# Tuning a minibinder against a SnoaL-like domain-containing protein

The target was a SnoaL-like domain-containing protein from Chlamydomonadales.

Target sequence: MESARKLAEDWVAAWNARDLDAVMSHYSPEVVFESPRVAAAFHATGGQVGSPDGVLRGLGALRQYFAQGISALPGLRLELQQVLEGPPGGWYGVQYTRETGAMVLETLRLAAAAGQAAAGEVAAAGQAEGDESGGSRSGGAGVQGRQLIVEARVFYEQVC

Starting binder: QSLLEILEELREAVETMSEEEVKEKVEEKIKENPGYYDFIRNLMLTMPKERIKKYIEYLMEINQ

Predicted complex (target, then binder):
């Protein structure tokens, strides 16, 4: 929970800074991203951005979609409202408001980066001792694997 | 001048101007800004006029 809240805070800050590299750093190369606006962008751009079924797979397609979004939304500003625990398997809800007042929920599945080297490589630099066989390195706190978004789905509040 | 105001002007331009004139107006109104407006600007410059109209409508919708 605490690590998911930290990720959500950093993710929101990255968007508010319009720092596409920082935004993308939260996503797994194997990401599956779904949003009704992905299909809308596909239709609007003649297929240059998005996808017809509203699903983007992998960092390349996602980056292109996010780049279009940053360029198209000069007023873009997110305000984090809360982070909700979801079902087992690393699911969380990130609820935020947009600069328009719209409430958005993103459901995210977080997973450790593939290859999970965290325990043995804590703080890569300074915490590993000379004894490489020391088992799990500096425990979860200092070596906790980087969590990445492997699945995401966007739900927009219906304005009525 | 806000993007939404610019998009409104471009929407009107699409209805009254040639494709070449619309693209000149896109270049005039959406200034180059590396890493910012370049994406949507460059897309519009590659589109036929009827696609530009649809893209403008989409851009206006997501900014509301």
């Amino acid at each position: 929970m605490e690590s998911a809240r930290k990720l959500a805070e950093d993710w929101v800050a990255a968007w508010n800074a319009r720092d596409l590299d920082a935004v993308m750093s939260h996503y797994s190369p194997e990401v599956v991203f779904e949003s009704p606006r992905v299909a809308a962008a596909f239709h609007a751009t003649g297929g240059q951005v998005g996808s017809p079924d509203g699903v983007l797979r992998g960092l390349g397609a996602l980056r292109q979609y996010f780049a279009q979004g940053i360029s198209a939304l000069p007023g873009l500003r997110l305000e984090l409202q809360q982070v909700l625990e979801g079902p087992p398997g690393g699911w969380y809800g990130v609820q935020y408001t947009r600069e328009t007042g719209a409430m958005v929920l993103e459901t995210l599945r977080l997973a450790a980066a593939a290859g999970q080297a965290a325990a043995g490589e804590v703080a890569a630099a300074g915490q590993a001792e000379g004894d490489e066989s020391g088992g799990s390195r500096s425990g979860g706190a200092g070596v906790q694997g980087r969590q990445l978004i492997v699945e995401a789905r966007v739900f927009y509040e219906q304005v009525c | 001048q806000s993007l939404l105001e610019i998009l409104e002007e471009l929407r009107e331009a699409v209805e009254t101007m040639s494709e070449e004139e619309v693209k000149e107006k896109v270049e005039e109104k959406i200034k180059e800004n590396p890493g910012y407006y370049d994406f949507i600007r460059n897309l519009m410059l590659t589109m036929p006029k009827e696609r530009i109209k649809k893209y403008i409508e989409y851009l206006m919708e997501i900014n509301q």

Every structure here was computed, and every binding outcome was inferred from those models rather than measured.

## 1. Tyr37→Gln

The predicted effect of Tyr37→Gln on binding was strongly unfavorable. Tyr37, in the binder's third helix, had rested against target Pro74, and the mutant could not be placed reliably on the target. Aromatic rings pack well against proline, so the starting interface may have depended on that support. The starting design remained the current lead.

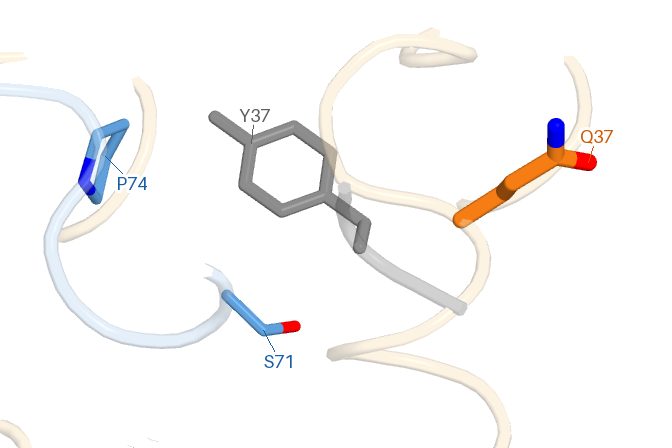
Tyr37→Gln overlaid on the earlier pose near target Ser71 and Pro74, with the old side chain gray, the new one orange and target residues blue. Each close-up shows one of several predicted models, with close polar atoms joined by dashes; the text counts only contacts that most of the models share.

## 2. Thr46→Asn

With Thr46→Asn, the binder's predicted affinity fell, and the change was dropped. Both threonine and asparagine at this helix 3 position only grazed target Gln48, so the contacts did not explain the loss.

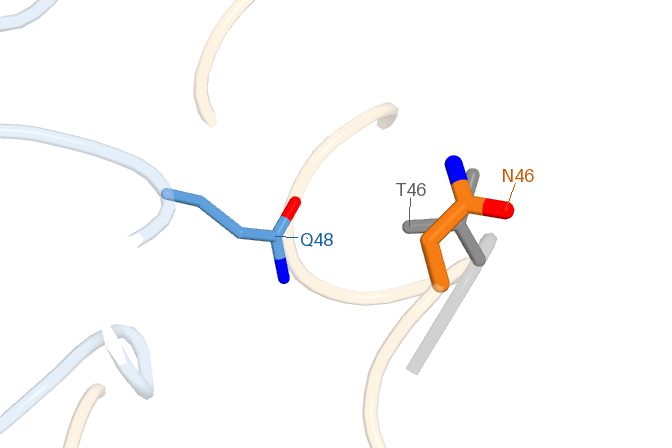
Thr46→Asn beside target Gln48.

## 3. Leu43→Glu + Ile62→Tyr + Asn63→His

Relative to the current lead, Leu43→Glu + Ile62→Tyr + Asn63→His sharply lowered predicted affinity. Binder Leu43 had packed against target Gln48, while in helix 4, Ile62 had met target Leu73 and Asn63 had hydrogen-bonded to the backbone of target Ala72. The mutant gave no dependable binding mode and was discarded. The new charge or either bulkier ring could have been responsible.

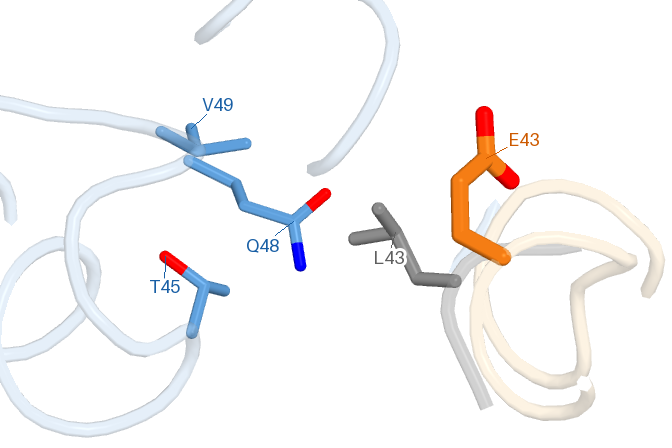
Leu43→Glu overlaid on the earlier pose near target Thr45, Gln48 and Val49.

## 4. Tyr55→Ile

Tyr55→Ile was predicted to be highly detrimental to binding. Tyr55, in binder helix 4, had done two jobs, lying against target Ala44 and Thr45 and hydrogen-bonding to target Gln68. Isoleucine is hydrophobic but lacks both the ring's reach and its hydroxyl, which may be why no convincing complex emerged. Tyrosine stayed.

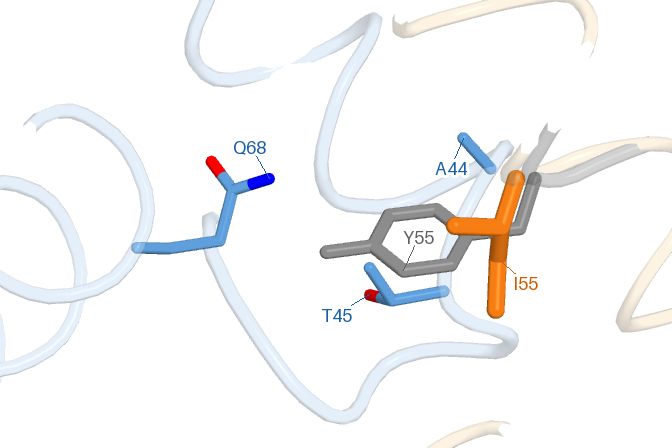
Tyr55→Ile overlaid on the earlier pose near target Ala44, Thr45 and Gln68.

## 5. Phe39→Val + Met47→Tyr + Leu59→Ala

The computed effect of Phe39→Val + Met47→Tyr + Leu59→Ala on binding was very unfavorable. Binder Phe39 had spanned target Val49, Gln64, Ala67, Gln68 and Ser71, the loop residue Met47 had touched target Thr45, and Leu59 had covered target Ala72. Shrinking two hydrophobic side chains plausibly removed packing, though no single change could be blamed. The mutant's position on the target was uncertain, and it was set aside.

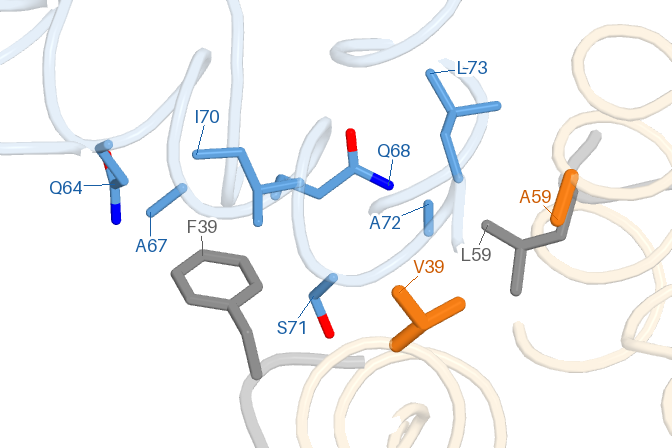
Phe39→Val and Leu59→Ala overlaid on the earlier pose near target Gln64, Ala67, Gln68 and Ile70 through Leu73.

## 6. Tyr55→Asn

With Tyr55→Asn, modelled affinity fell steeply. Asparagine can form hydrogen bonds, but it was probably too short to reach target Gln68 while covering Ala44 and Thr45 as tyrosine had. No trustworthy pose was found, and the current lead stood.

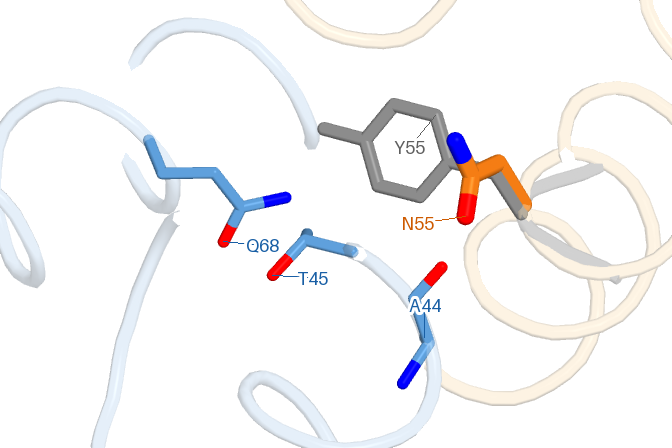
Tyr55→Asn superimposed on the earlier pose beside target Ala44, Thr45 and Gln68.

## 7. Phe39→Leu

Against the current lead, Phe39→Leu kept predicted affinity at about baseline. Leucine held on to target Ala67, Gln68 and Ser71 while giving up Val49 and Gln64. That suggested the ring's outer contacts were dispensable and an aliphatic side chain could serve at this helix 3 position. With no clear gain, phenylalanine was retained.

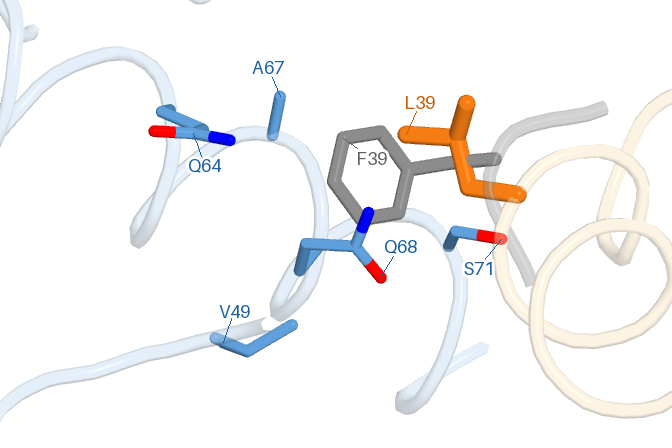
Phe39→Leu among target Val49, Gln64, Ala67, Gln68 and Ser71.

## 8. Ile40→Leu

In this binder, Ile40→Leu was predicted to damage binding severely. Ile40, in helix 3, had nestled against target Ser71 and Ala72 and made a backbone hydrogen bond with Ser71. The mutant had no well-defined placement and was rejected. Since the two side chains are isomers, the likely issue was shape: moving the branch point outward may have spoiled a close fit against the target helix.

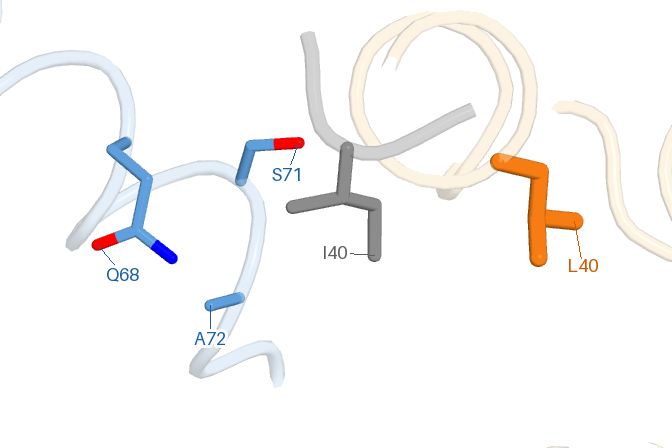
Ile40→Leu overlaid on the earlier pose near target Gln68, Ser71 and Ala72.

## 9. Phe39→Ile + Leu59→Val + Ile62→Tyr

For Phe39→Ile + Leu59→Val + Ile62→Tyr, the predicted effect on binding was strongly unfavorable. The original binder residues had lined one target helix, with Phe39 around Gln68, Leu59 on Ala72 and Ile62 on Leu73. Two new beta-branched residues and a larger ring may have disturbed that fit, but their effects could not be separated. No reliable complex was obtained, and none of the changes was kept.

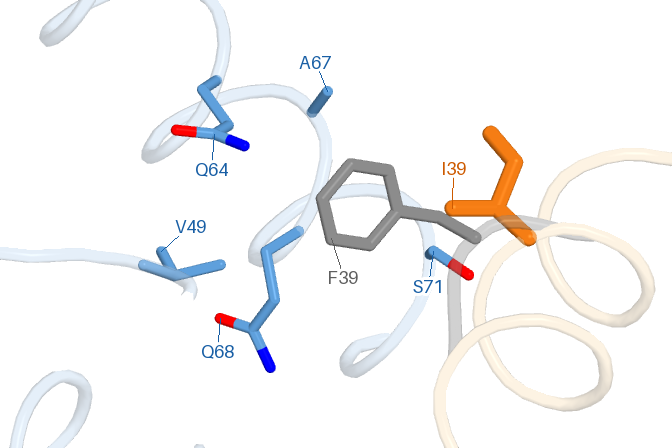
Phe39→Ile superimposed on the earlier pose among target Val49, Gln64, Ala67, Gln68 and Ser71.

## 10. Thr46→Trp + Asn63→His + Gln64→Ser

With Thr46→Trp + Asn63→His + Gln64→Ser, expected affinity dropped sharply. Binder Thr46 and Gln64 had only brushed target Gln48 and Thr100, respectively, whereas Asn63 had hydrogen-bonded to the target's Ala72 backbone. The mutant could not be positioned with confidence and was dropped. Asn63→His had also appeared in mutant 3, making it a suspect, although neither mutant isolated it.

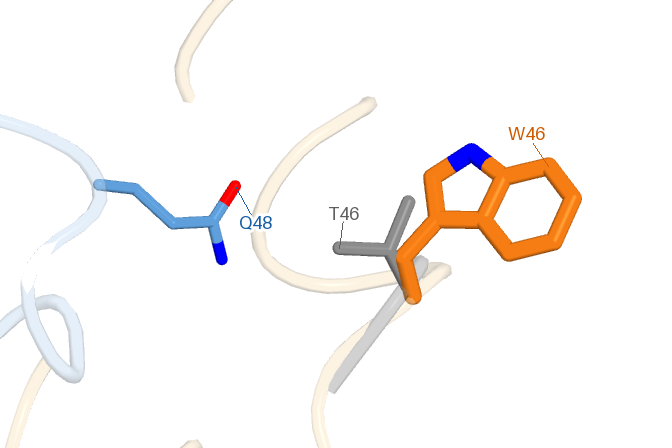
Thr46→Trp overlaid on the earlier pose beside target Gln48.

## 11. Tyr55→Val

Compared with the current lead, Tyr55→Val greatly lowered predicted affinity. Like isoleucine and asparagine, valine left the binding mode unresolved. Together, the three suggested that this site needed a side chain long enough to combine packing against target Ala44 and Thr45 with a hydrogen bond to Gln68. Tyrosine again stayed.

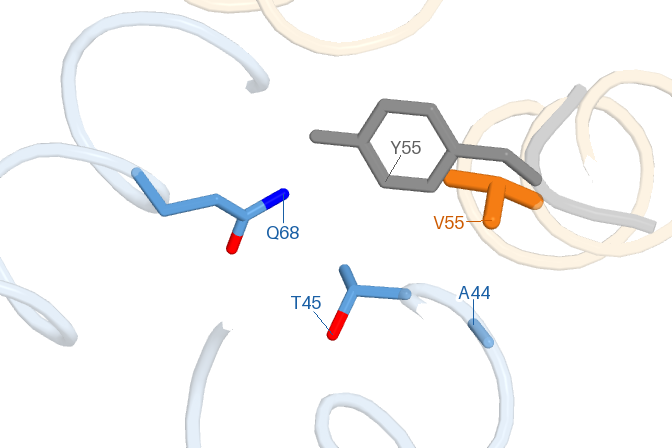
Tyr55→Val overlaid on the earlier pose near target Ala44, Thr45 and Gln68.

## 12. Arg51→Val

Arg51→Val was predicted to be very harmful to binding. From binder helix 4, Arg51 had hydrogen-bonded to the backbone of target His43 and lain across Thr45 and Gly46. Valine's short side chain has no hydrogen-bond donor, which probably cost the binder this anchor. The mutant yielded no credible pose and was not adopted.

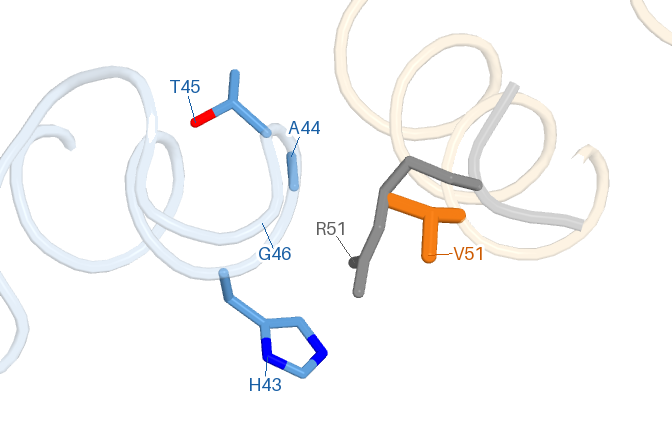
Arg51→Val superimposed on the earlier pose near target His43, Ala44, Thr45 and Gly46.

## 13. Tyr37→Gln + Leu43→Met + Arg51→Gln

The predicted effect of Tyr37→Gln + Leu43→Met + Arg51→Gln on binding was favorable, and this mutant became the current lead. Binder Gln51 kept the contact with target Thr45 and hydrogen-bonded to the backbone of both His43 and Ala44. An amide plausibly suited this spot, since backbone carbonyls often lack partners where a helix ends. Binder Met43 kept target Gln48 and added Thr45, while Gln37 gave up target Pro74 and only skimmed Ser71.

Elsewhere, binder Tyr36 gained packing against target Ser71, and binder Ile62 and Gln64 gained backbone hydrogen bonds with target Arg98 and Thr100, respectively. Binder Phe39 lost target Ala67, and Ile40 lost its packing and hydrogen bond with target Ser71. Tyr37→Gln alone had scored very poorly, so its partners apparently compensated, but neither could be credited individually.

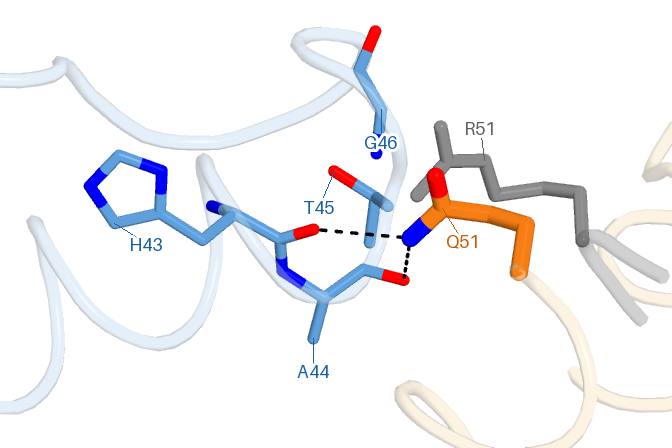
Arg51→Gln beside target His43, Ala44, Thr45 and Gly46.

## 14. Tyr36→Glu

With Tyr36→Glu, predicted affinity rose, and the change was carried forward. Tyr36, in binder helix 3, had leaned on target Ser71, whereas glutamate made no consistent target contact in this mutant. However, binder Phe39 regained target Ala67, and Ile40 recovered its packing and backbone hydrogen bond with target Ser71. The benefit may therefore have been indirect, with removal of the ring letting the helix sit better.

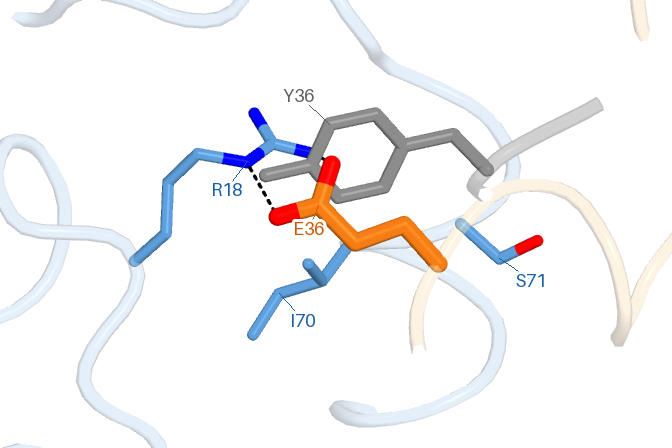
Tyr36→Glu near target Arg18, Ile70 and Ser71.

## 15. Phe39→Met

Taking the current lead as the baseline, Phe39→Met raised predicted affinity, and the mutant took over as lead. Methionine touched target Ala67 and Gln68 just as phenylalanine had, so those contacts did not account for the gain. Its flexible, unbranched chain may simply have followed the helix surface more comfortably.

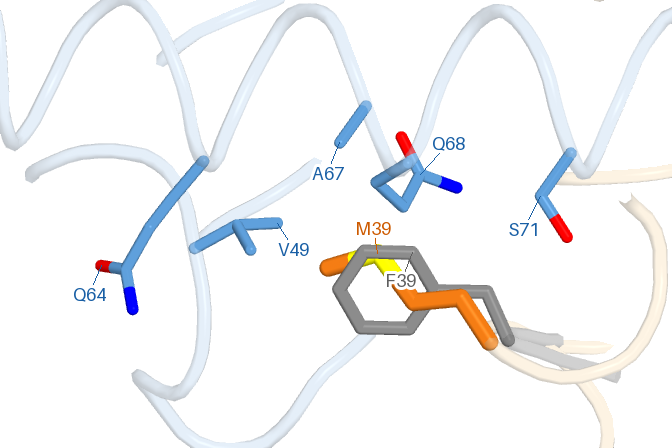
Phe39→Met among target Val49, Gln64, Ala67, Gln68 and Ser71.

## 16. Leu59→Phe

Applied to the current lead, Leu59→Phe was predicted to be strongly detrimental to binding. Phenylalanine still met target Ala72, but binder Glu36 lost the contact it by then had with target Arg18, and Ile40 lost its backbone hydrogen bond with target Ser71. The larger ring on helix 4 may have nudged helix 3 out of position. Leucine was kept.

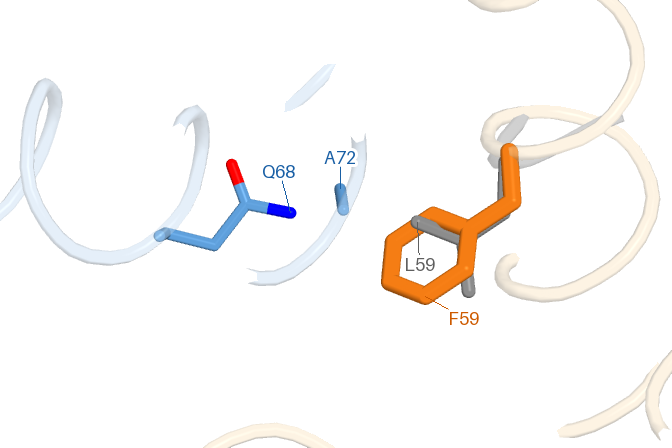
Leu59→Phe beside target Gln68 and Ala72.

## The best design and what the target wanted

Mutant 15 was the best overall, carrying Tyr36→Glu + Tyr37→Gln + Phe39→Met + Leu43→Met + Arg51→Gln. It was predicted to bind far better than the start, with a confidently modelled interface.

Final sequence: QSLLEILEELREAVETMSEEEVKEKVEEKIKENPGEQDMIRNMMLTMPKEQIKKYIEYLMEINQ

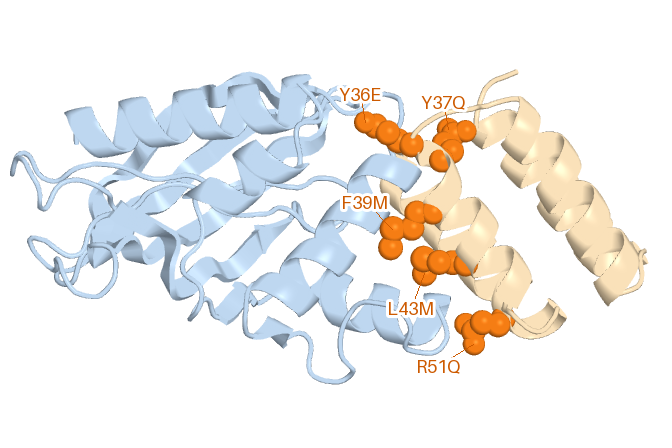
The final complex, with the target pale blue, the binder pale orange and side chains that differ from the start as orange spheres.

On binder helix 4, the predictions favored tyrosine at 55, bridging target Ala44, Thr45 and Gln68, and a long hydrogen-bond donor such as glutamine at 51 for the target backbone at His43 and Ala44. Leucine at 59 suited target Ala72. The best design also retained Tyr58 against target Ala40, Ala41 and Ala44, Ile62 against target Arg37 and Leu73, and Asn63 bonded to target Ala72, though none of these three was tested alone.

On helix 3, they favored isoleucine at 40 against target Ser71 and Ala72, methionine at 39 and, as part of a combination, methionine at 43. Glutamate was preferred to tyrosine at 36, and in the final model it formed a salt bridge with target Arg18. Threonine was preferred to asparagine at 46, where it ended up hydrogen-bonded to target Gln48.

The predictions argued against shorter side chains at binder position 55, valine at 51, leucine at 40, phenylalanine at 59, and glutamine at 37 without its accompanying changes. Overall, they favored closely fitted hydrophobic side chains over the target's alanine-rich helices, with polar groups long enough to reach its backbone.